A tryptophan on a β-strand was the most distinctive residue of the binding site on the target, an L,D-transpeptidase from Rhodobacterales (possibly a single domain of it). Its broad indole ring shared the site with other aromatic side chains, several basic residues and loops rich in serine. All structures and binding outcomes described here came from computational prediction, and none was measured.

Target sequence: MDEIIIAVVDKSDQKLHLYENGLKKYSWEVSTARKGKVTPTGTWNAQWLSKHHKSSIYNNAPMPYSIFYHGNFAIHGTDQISRLGMPASSGCVRLHPENAAVLYAMVEQVGKSNFAVRVID

Starting minibinder, 68 residues: SKEKEKELKQALEMQELTRKLYLEEGPSYFVEEYFDLEAEKLSEEEMRKLYEEFMAEMQAEIEELMNQ

Predicted complex (target, then binder):
């Protein structure tokens, strides 16, 4: 892969392994899809970035720092921090908000086409 | 530039996909898949508001891209 930043989401260990220029920089806990839902395997670039992903019916953003990479599937921050490390989502990849902010800033800096998400079993 | 044209195309495709899924799959599917929320805890009006705000956010980005 030629992308400057690559996020490898390993569903088997519930971690996102982040590479910058081929060097592993971070290894963060995630939550992928809970039983009955699917986080699809594959490789995609970022398609759309939504920093707040907010709603007027919530006091805070339900999905801060959203990086949409495949239709409705996104990597995003979550306030359900105690569930990180176990499958819990509807299909998206949940991150600690601080880690989501770091990733979001990196993607903004290199550009969407220079970032890839790879989801593996 | 080519990068800006790609970004605009992707934003338009995302907007069209989202509208199609909301209309065809329904508000509950949209809320669960796009907001990672439990639809059973939301009224239909709340789900519609989430959709309208999401679409407005995408439209604002599209307009920004067209002005660059």
């Amino acid at each position: 892969m030629d992308e400057i930043i690559i996020a490898v989401v390993d569903k088997s260990d519930q971690k996102l392994h982040l590479y910058e220029n081929g060097l592993k920089k971070y290894s963060w806990e995630v939550s992928t899809a809970r039983k009955g839902k699917v986080t699809p395997t594959g490789t995609w670039n970022a398609q759309w970035l939504s920093k707040h992903h907010k709603s007027s019916i919530y006091n805070n953003a339900p999905m801060p720092y959203s990086i949409f990479y495949h239709g409705n599937f996104a990597i995003h921050g979550t306030d359900q921090i105690s569930r990180l490390g176990m499958p819990a989502s509807s299909g998206c990849v949940r991150l600690h908000p601080e880690n989501a902010a770091v990733l979001y800033a990196m993607v903004e800096q290199v550009g969407k086409s220079n970032f890839a998400v790879r989801v593996i079993d | 530039s080519k990068e800006k044209e790609k970004e605009l195309k992707q934003a338009l495709e995302m907007q069209e996909l989202t509208r199609k899924l909301y209309l065809e799959e329904g508000p509950s599917y949209f809320v669960e898949e796009y907001f990672d929320l439990e639809a059973e805890k939301l009224s239909e009006e709340e789900m519609r508001k989430l959709y309208e705000e999401f679409m407005a956010e995408m439209q604002a980005e599209i307009e920004e891209l067209m002005n660059q």

In the starting design, helix 3 of the binder laid Phe54, Glu57, Met58 and Glu61 against that tryptophan, Trp48, and brought Leu50 to target Ile57 and Tyr58. Helix 1 touched target Phe68 and Gly71, while helix 2 and the loop after it reached target Met63, Asn72 and Arg94, among others. Each variant was made from, and compared with, the best design so far, termed the parent. All mutations were in the binder.

Y34S left computed binding about where it was. In helix 2, Tyr34 had rested against target Asn72, and the serine made a hydrogen bond to that residue instead. Binder Glu57 gained a hydrogen bond to target His53, but the binder lost hydrogen bonds to target Ser90 and a salt bridge to target Lys37. Gains and losses may have cancelled, and the mutation was not kept.

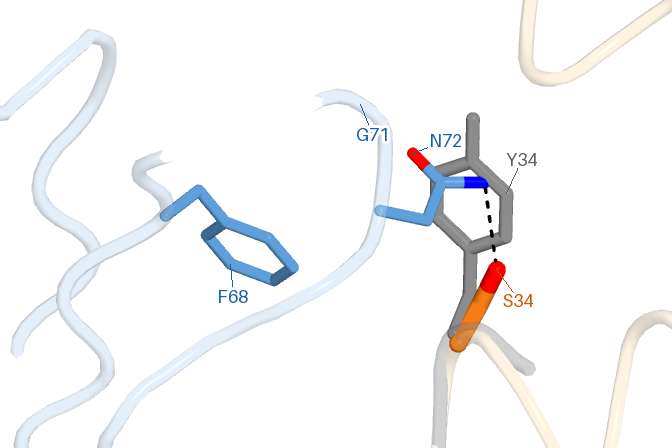
Y34S beside target Phe68, Gly71 and Asn72, with the old side chain in gray, the new one in orange and target residues in blue. Throughout, dashed lines are the polar contacts of just the one model drawn; the description keeps to bonds found in a majority of the models.

L50M scored level with the parent and was not carried forward. Methionine preserved the contacts of this helix 3 position with target Ile57 and Tyr58 and also reached target Ser55, while binder Leu42 came against the same tyrosine. A flexible hydrophobic side chain of similar size apparently served as well as leucine.

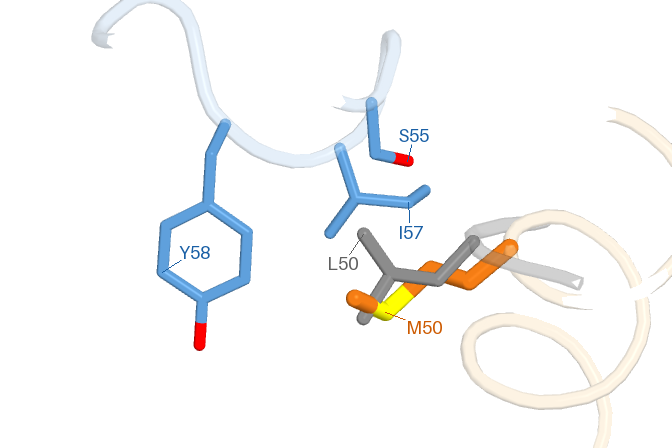
L50M with target Ser55, Ile57 and Tyr58.

With D36E, computed binding was essentially unchanged. Asp36, in the binder loop after helix 2, had hydrogen-bonded to target His76 and Ser90 and formed a salt bridge with target Arg94. The longer glutamate lost the hydrogen bonds but kept the salt bridge and still lay against target His76 and Ser89. Charge and occupancy may therefore have mattered more than exact geometry. The parent retained its aspartate.

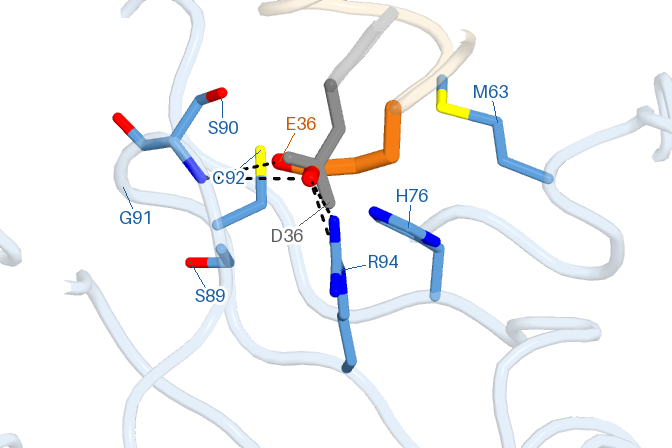
D36E among target His76, Ser89, Ser90 and Arg94.

E61M was neither superior nor inferior by the score, and was set aside. Glu61 in helix 3 had both touched and hydrogen-bonded to target Trp48, whereas methionine only lay against the ring. Binder Glu53 also lost its hydrogen bond to target Ser55. Either these bonds contributed little or the nonpolar contact made up for them.

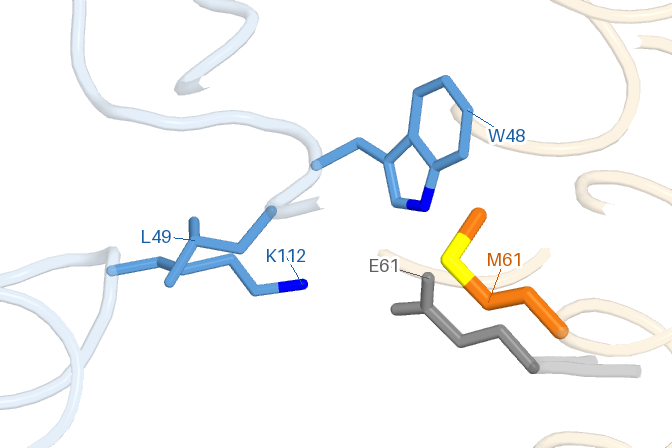
E61M near target Trp48, Leu49 and Lys112.

F35I+E46F sent computed binding down. In the parent, Phe35 of helix 2 lay against target His53, Pro62 and Met63, and Glu46 of helix 3 touched target Ile57. The variant could not be placed reliably on the target, so no new contacts were available to explain the decline. Neither mutation could be blamed alone, and both were discarded.

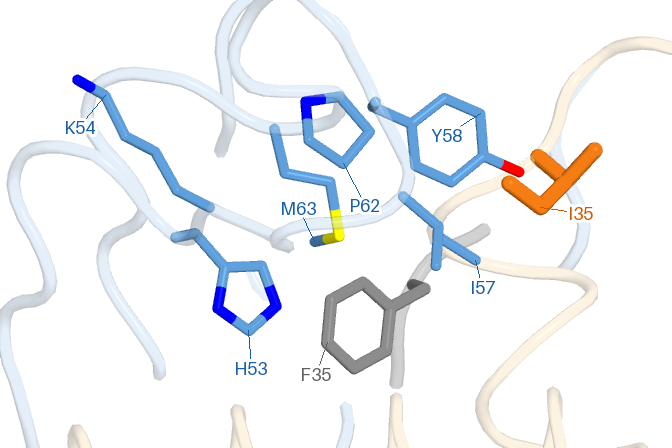
F35I laid onto the parent's pose, with target His53, Pro62 and Met63 among the residues drawn.

D36A was inferior by the score and was dropped. Alanine removed the carboxylate through which the binder loop had engaged target His76, Ser90 and Arg94, and the modelled binding mode became uncertain. Taken with the tolerance of glutamate, this suggested that the region around the arginine favored an acidic partner, although the loss of side-chain volume may also have contributed.

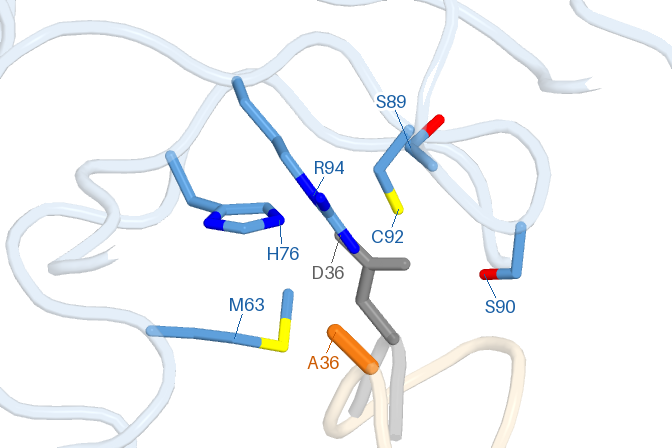
D36A superimposed on the parent's pose, near target His76, Ser90 and Arg94.

L37I+K49I made no appreciable difference to computed binding. In the binder loop, Leu37 had contacted target Tyr58 and Pro62, and isoleucine kept only the tyrosine. In helix 3, Lys49 had merely grazed target Ser56 and Ile57, and its replacement settled against the latter. A small loss may have offset a small gain, and the parent stood.

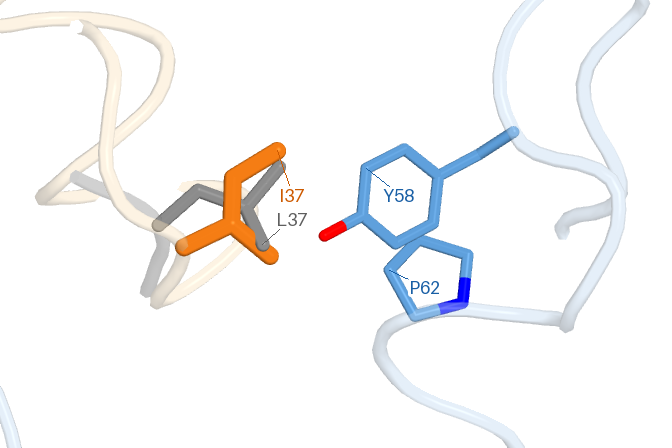
L37I with target Tyr58 and Pro62.

Computed binding went up with F35M. The phenylalanine in helix 2 had touched target His53, Pro62 and Met63, whereas the methionine kept only Met63, so the contacts alone did not explain the gain. An unbranched, flexible side chain may have fitted this loop surface with less strain than a rigid ring. This variant became the parent.

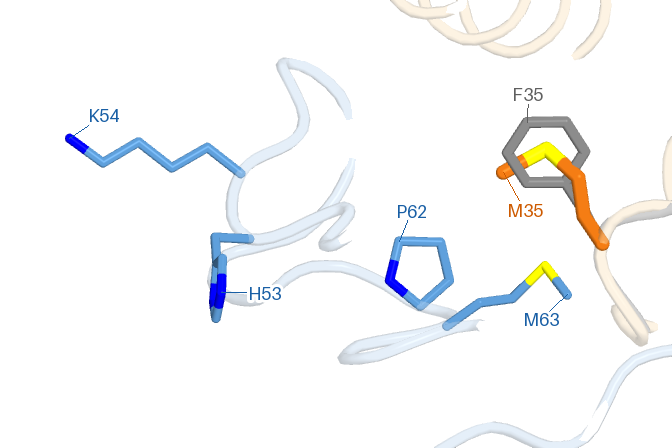
F35M beside target His53, Lys54, Pro62 and Met63.

M14I lowered computed binding and was rejected. From helix 1, Met14 had reached the aromatic rings of target Trp48 and Phe68, but isoleucine met target Gln47 instead. Binder Glu57 also lost a hydrogen bond to the backbone of target Lys51. Although hydrophobic, the β-branched isoleucine was probably too short to reach the rings.

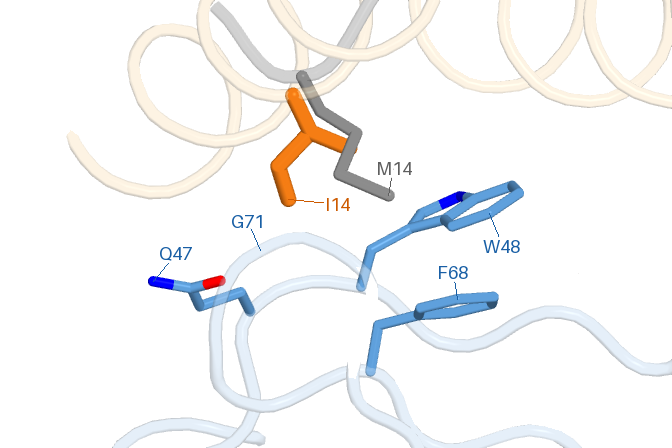
M14I with target Gln47, Trp48, Phe68 and Gly71.

By the score, M58Y was inferior to the parent. Both methionine and tyrosine at this helix 3 position lay against target Trp48, and no change in contacts accounted for the result. The bulky, rigid phenol may simply have fitted less well beside the indole. Methionine stayed in the parent.

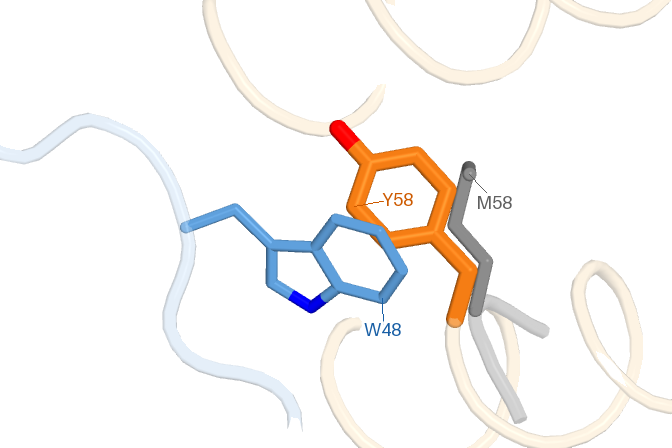
M58Y next to target Trp48.

Y34T+E61Y raised computed binding. Where Tyr34 had only leaned on target Asn72, threonine both touched it and hydrogen-bonded to it, as suits a side chain bearing a methyl and a hydroxyl. Glu61 had only brushed target Trp48 in this parent, whereas tyrosine lay against the indole and hydrogen-bonded to target Lys112. In helix 1, Leu17 and Leu21 gained contacts with target Gly71 and Asn72, respectively, while binder Glu57 lost its bond to the backbone of target Lys51. Neither mutation was tested alone, so the credit could not be divided. Both joined F35M in the new parent.

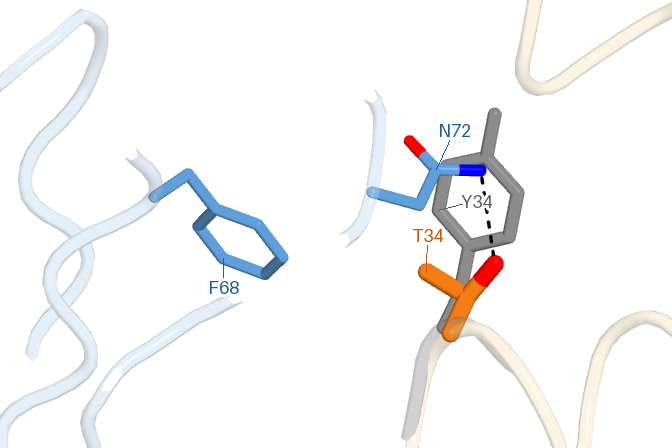
Y34T with target Phe68 and Asn72.

For L42I+E53M, computed binding went down. Glu53 in helix 3 had hydrogen-bonded to the side chain and backbone of target Ser56, whereas methionine only skimmed target His52. In the binder loop, the faint contacts of Leu42 with target Ile57 and Tyr58 disappeared with isoleucine. Binder Leu37, Glu46 and Leu50 lost contacts with that same pair, while binder Glu57 gained others at target Ser50 and Lys51. Losing a polar anchor could have let the helix shift, but the mutations were not separated, and neither was kept.

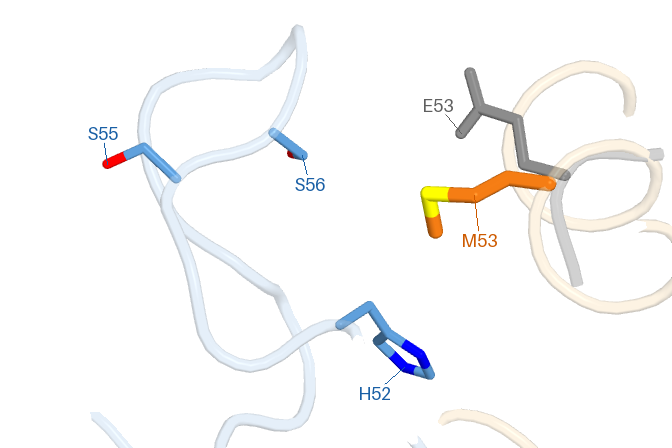
E53M near target His52, Ser55 and Ser56.

M14I, now made in the parent carrying Thr34 and Tyr61, proved inferior by the score and was again discarded. Methionine's contacts with target Trp48 and Phe68 gave way to glancing ones with target Gln47, Trp48, Gly71 and Asn72. Binder Leu21 left target Asn72, and binder Glu32 lost its backbone hydrogen bond to target Ser90. The same outcome in a second background strengthened the inference that position 14 needed reach.

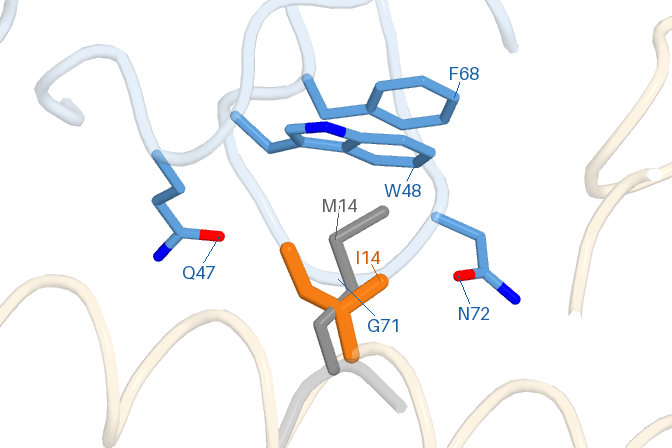
M14I among target Gln47, Trp48, Phe68, Gly71 and Asn72.

After L17T, computed binding held roughly steady. Leu17 in helix 1 had lain against target Gly71 and Asn72, and the smaller threonine found no lasting partner. Binder Glu7 and Leu21 also lost contacts with target Lys112 and Asn72, respectively. These interactions seemed to contribute little, and the parent was left as it was.

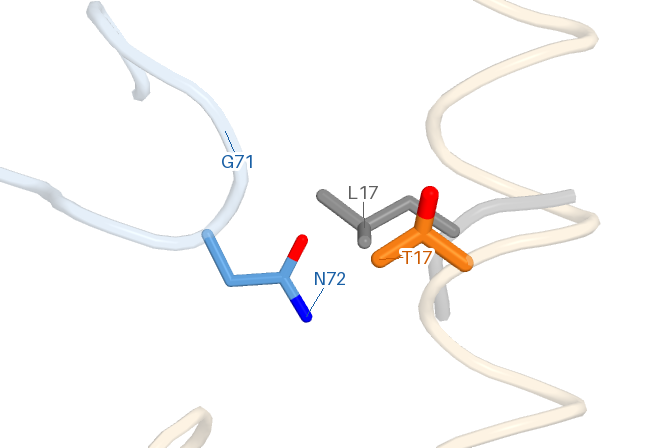
L17T with target Gly71 and Asn72.

L50K drove computed binding sharply down and was rejected. Leucine had sat against target Ile57 and Tyr58, but lysine made no stable contact with the target. Binder Leu37 parted from the tyrosine, and binder Glu46 and Lys49 from the isoleucine, while binder Glu57 gained contacts from target Ser50 to His52. The cost of burying a charge against nonpolar side chains probably loosened this whole part of the interface.

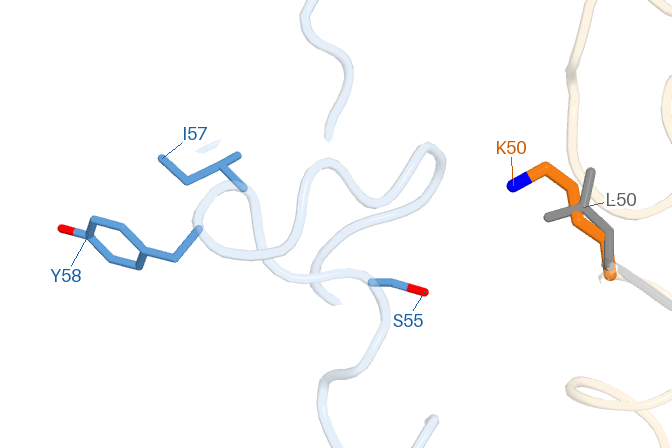
L50K beside target Ser55, Ile57 and Tyr58.

L50V was inferior by the score, though less severely. Valine still touched target Ile57 but no longer reached target Tyr58. Binder Glu32, Asp36 and Leu37 also lost contacts, although binder Glu53 gained a hydrogen bond to target Ser55. Since methionine had been tolerated, position 50 appeared to require length as well as hydrophobicity, and leucine was retained.

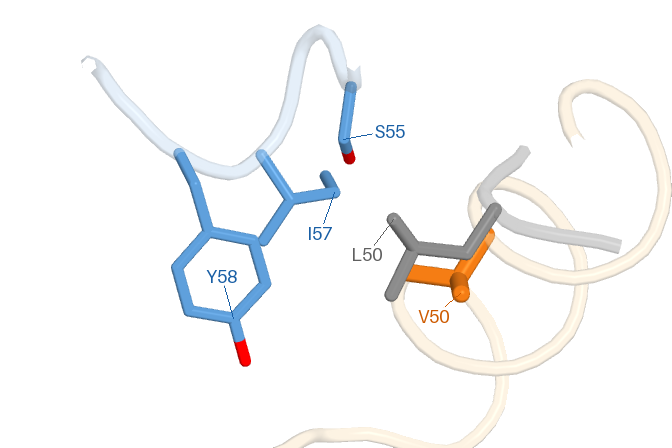
L50V with target Ser55, Ile57 and Tyr58.

Computed binding fell with E32W+K49N. In helix 2, tryptophan preserved the backbone hydrogen bond that Glu32 had made to target Ser90 and added a contact with target Arg34. In helix 3, Lys49 had lain along target Ser56 and Ile57 in this parent, and the shorter asparagine scarcely reached the latter. Binder Leu21 also lost contact with target Asn72. Either removing an acid near a basic target loop or shortening residue 49 could have been responsible, and neither mutation was carried forward.

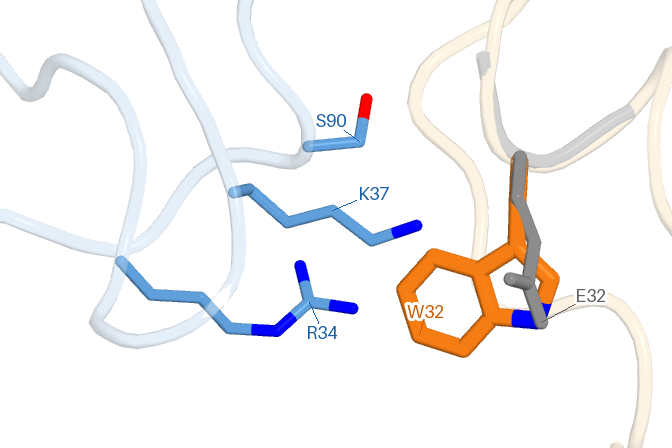
E32W near target Arg34, Lys37 and Ser90.

M58L was superior by the score and was kept. Leucine lay against target Trp48 as methionine had, while binder Gln10 gained a contact with target Gln47 and binder Met35 with target Pro62. Methionine, tyrosine and leucine all touched the indole from this position, so their differing outcomes probably reflected shape. A compact aliphatic side chain may have let the binder seat more closely.

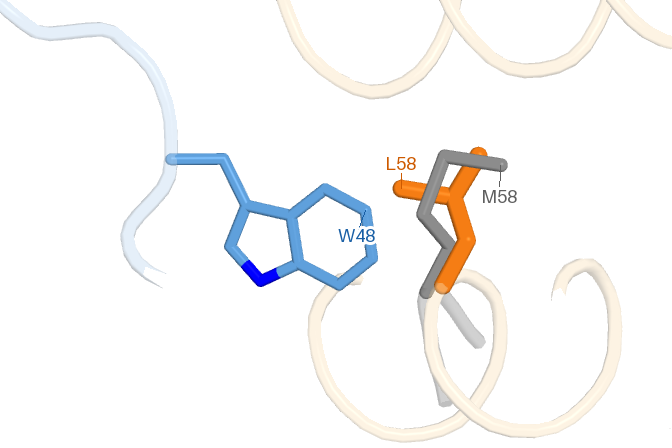
M58L next to target Trp48.

That variant, Y34T+F35M+M58L+E61Y relative to the start, was the best design overall. Its computed binding was far above that of the starting design, and its interface was predicted with confidence.

Final minibinder: SKEKEKELKQALEMQELTRKLYLEEGPSYFVEETMDLEAEKLSEEEMRKLYEEFMAELQAYIEELMNQ

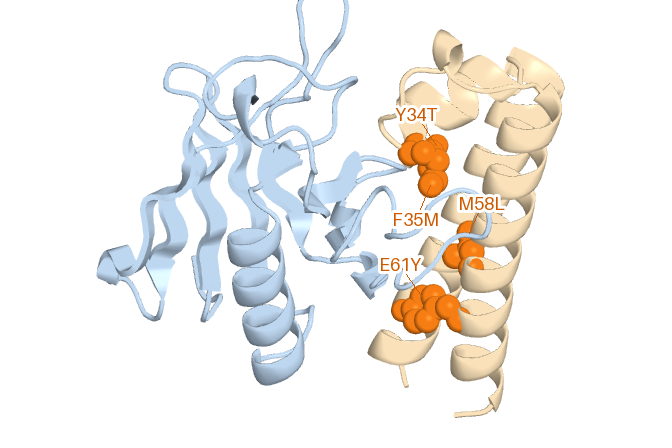
The whole final complex, with the target in pale blue, the binder in pale orange and the side chains that differ from the start as orange spheres.

Taken together, the predictions favored a binder that covered two hydrophobic patches with well-fitted side chains. At target Trp48 and Phe68, this meant a long methionine at binder position 14 and a compact leucine at 58, alongside Phe54, which was never varied. At target Ile57 and Tyr58, it meant leucine or methionine at binder position 50. Methionine was also preferred to phenylalanine at binder position 35, against target Met63. Among polar contacts, the predictions favored an acid at binder position 36, facing target Arg94, and the combination of Thr34 and Tyr61, which touched and hydrogen-bonded to the target. Binder position 17 appeared less demanding.

The change most strongly disfavored by the predictions was lysine at position 50. They also argued against shorter, β-branched residues at 14 or 50, tyrosine at 58 and alanine at 36. On the weaker evidence of paired mutations, they favored leaving binder Glu32, Glu46 and the serine-binding Glu53 in place, and avoiding isoleucine at 35 or 42 and asparagine at 49.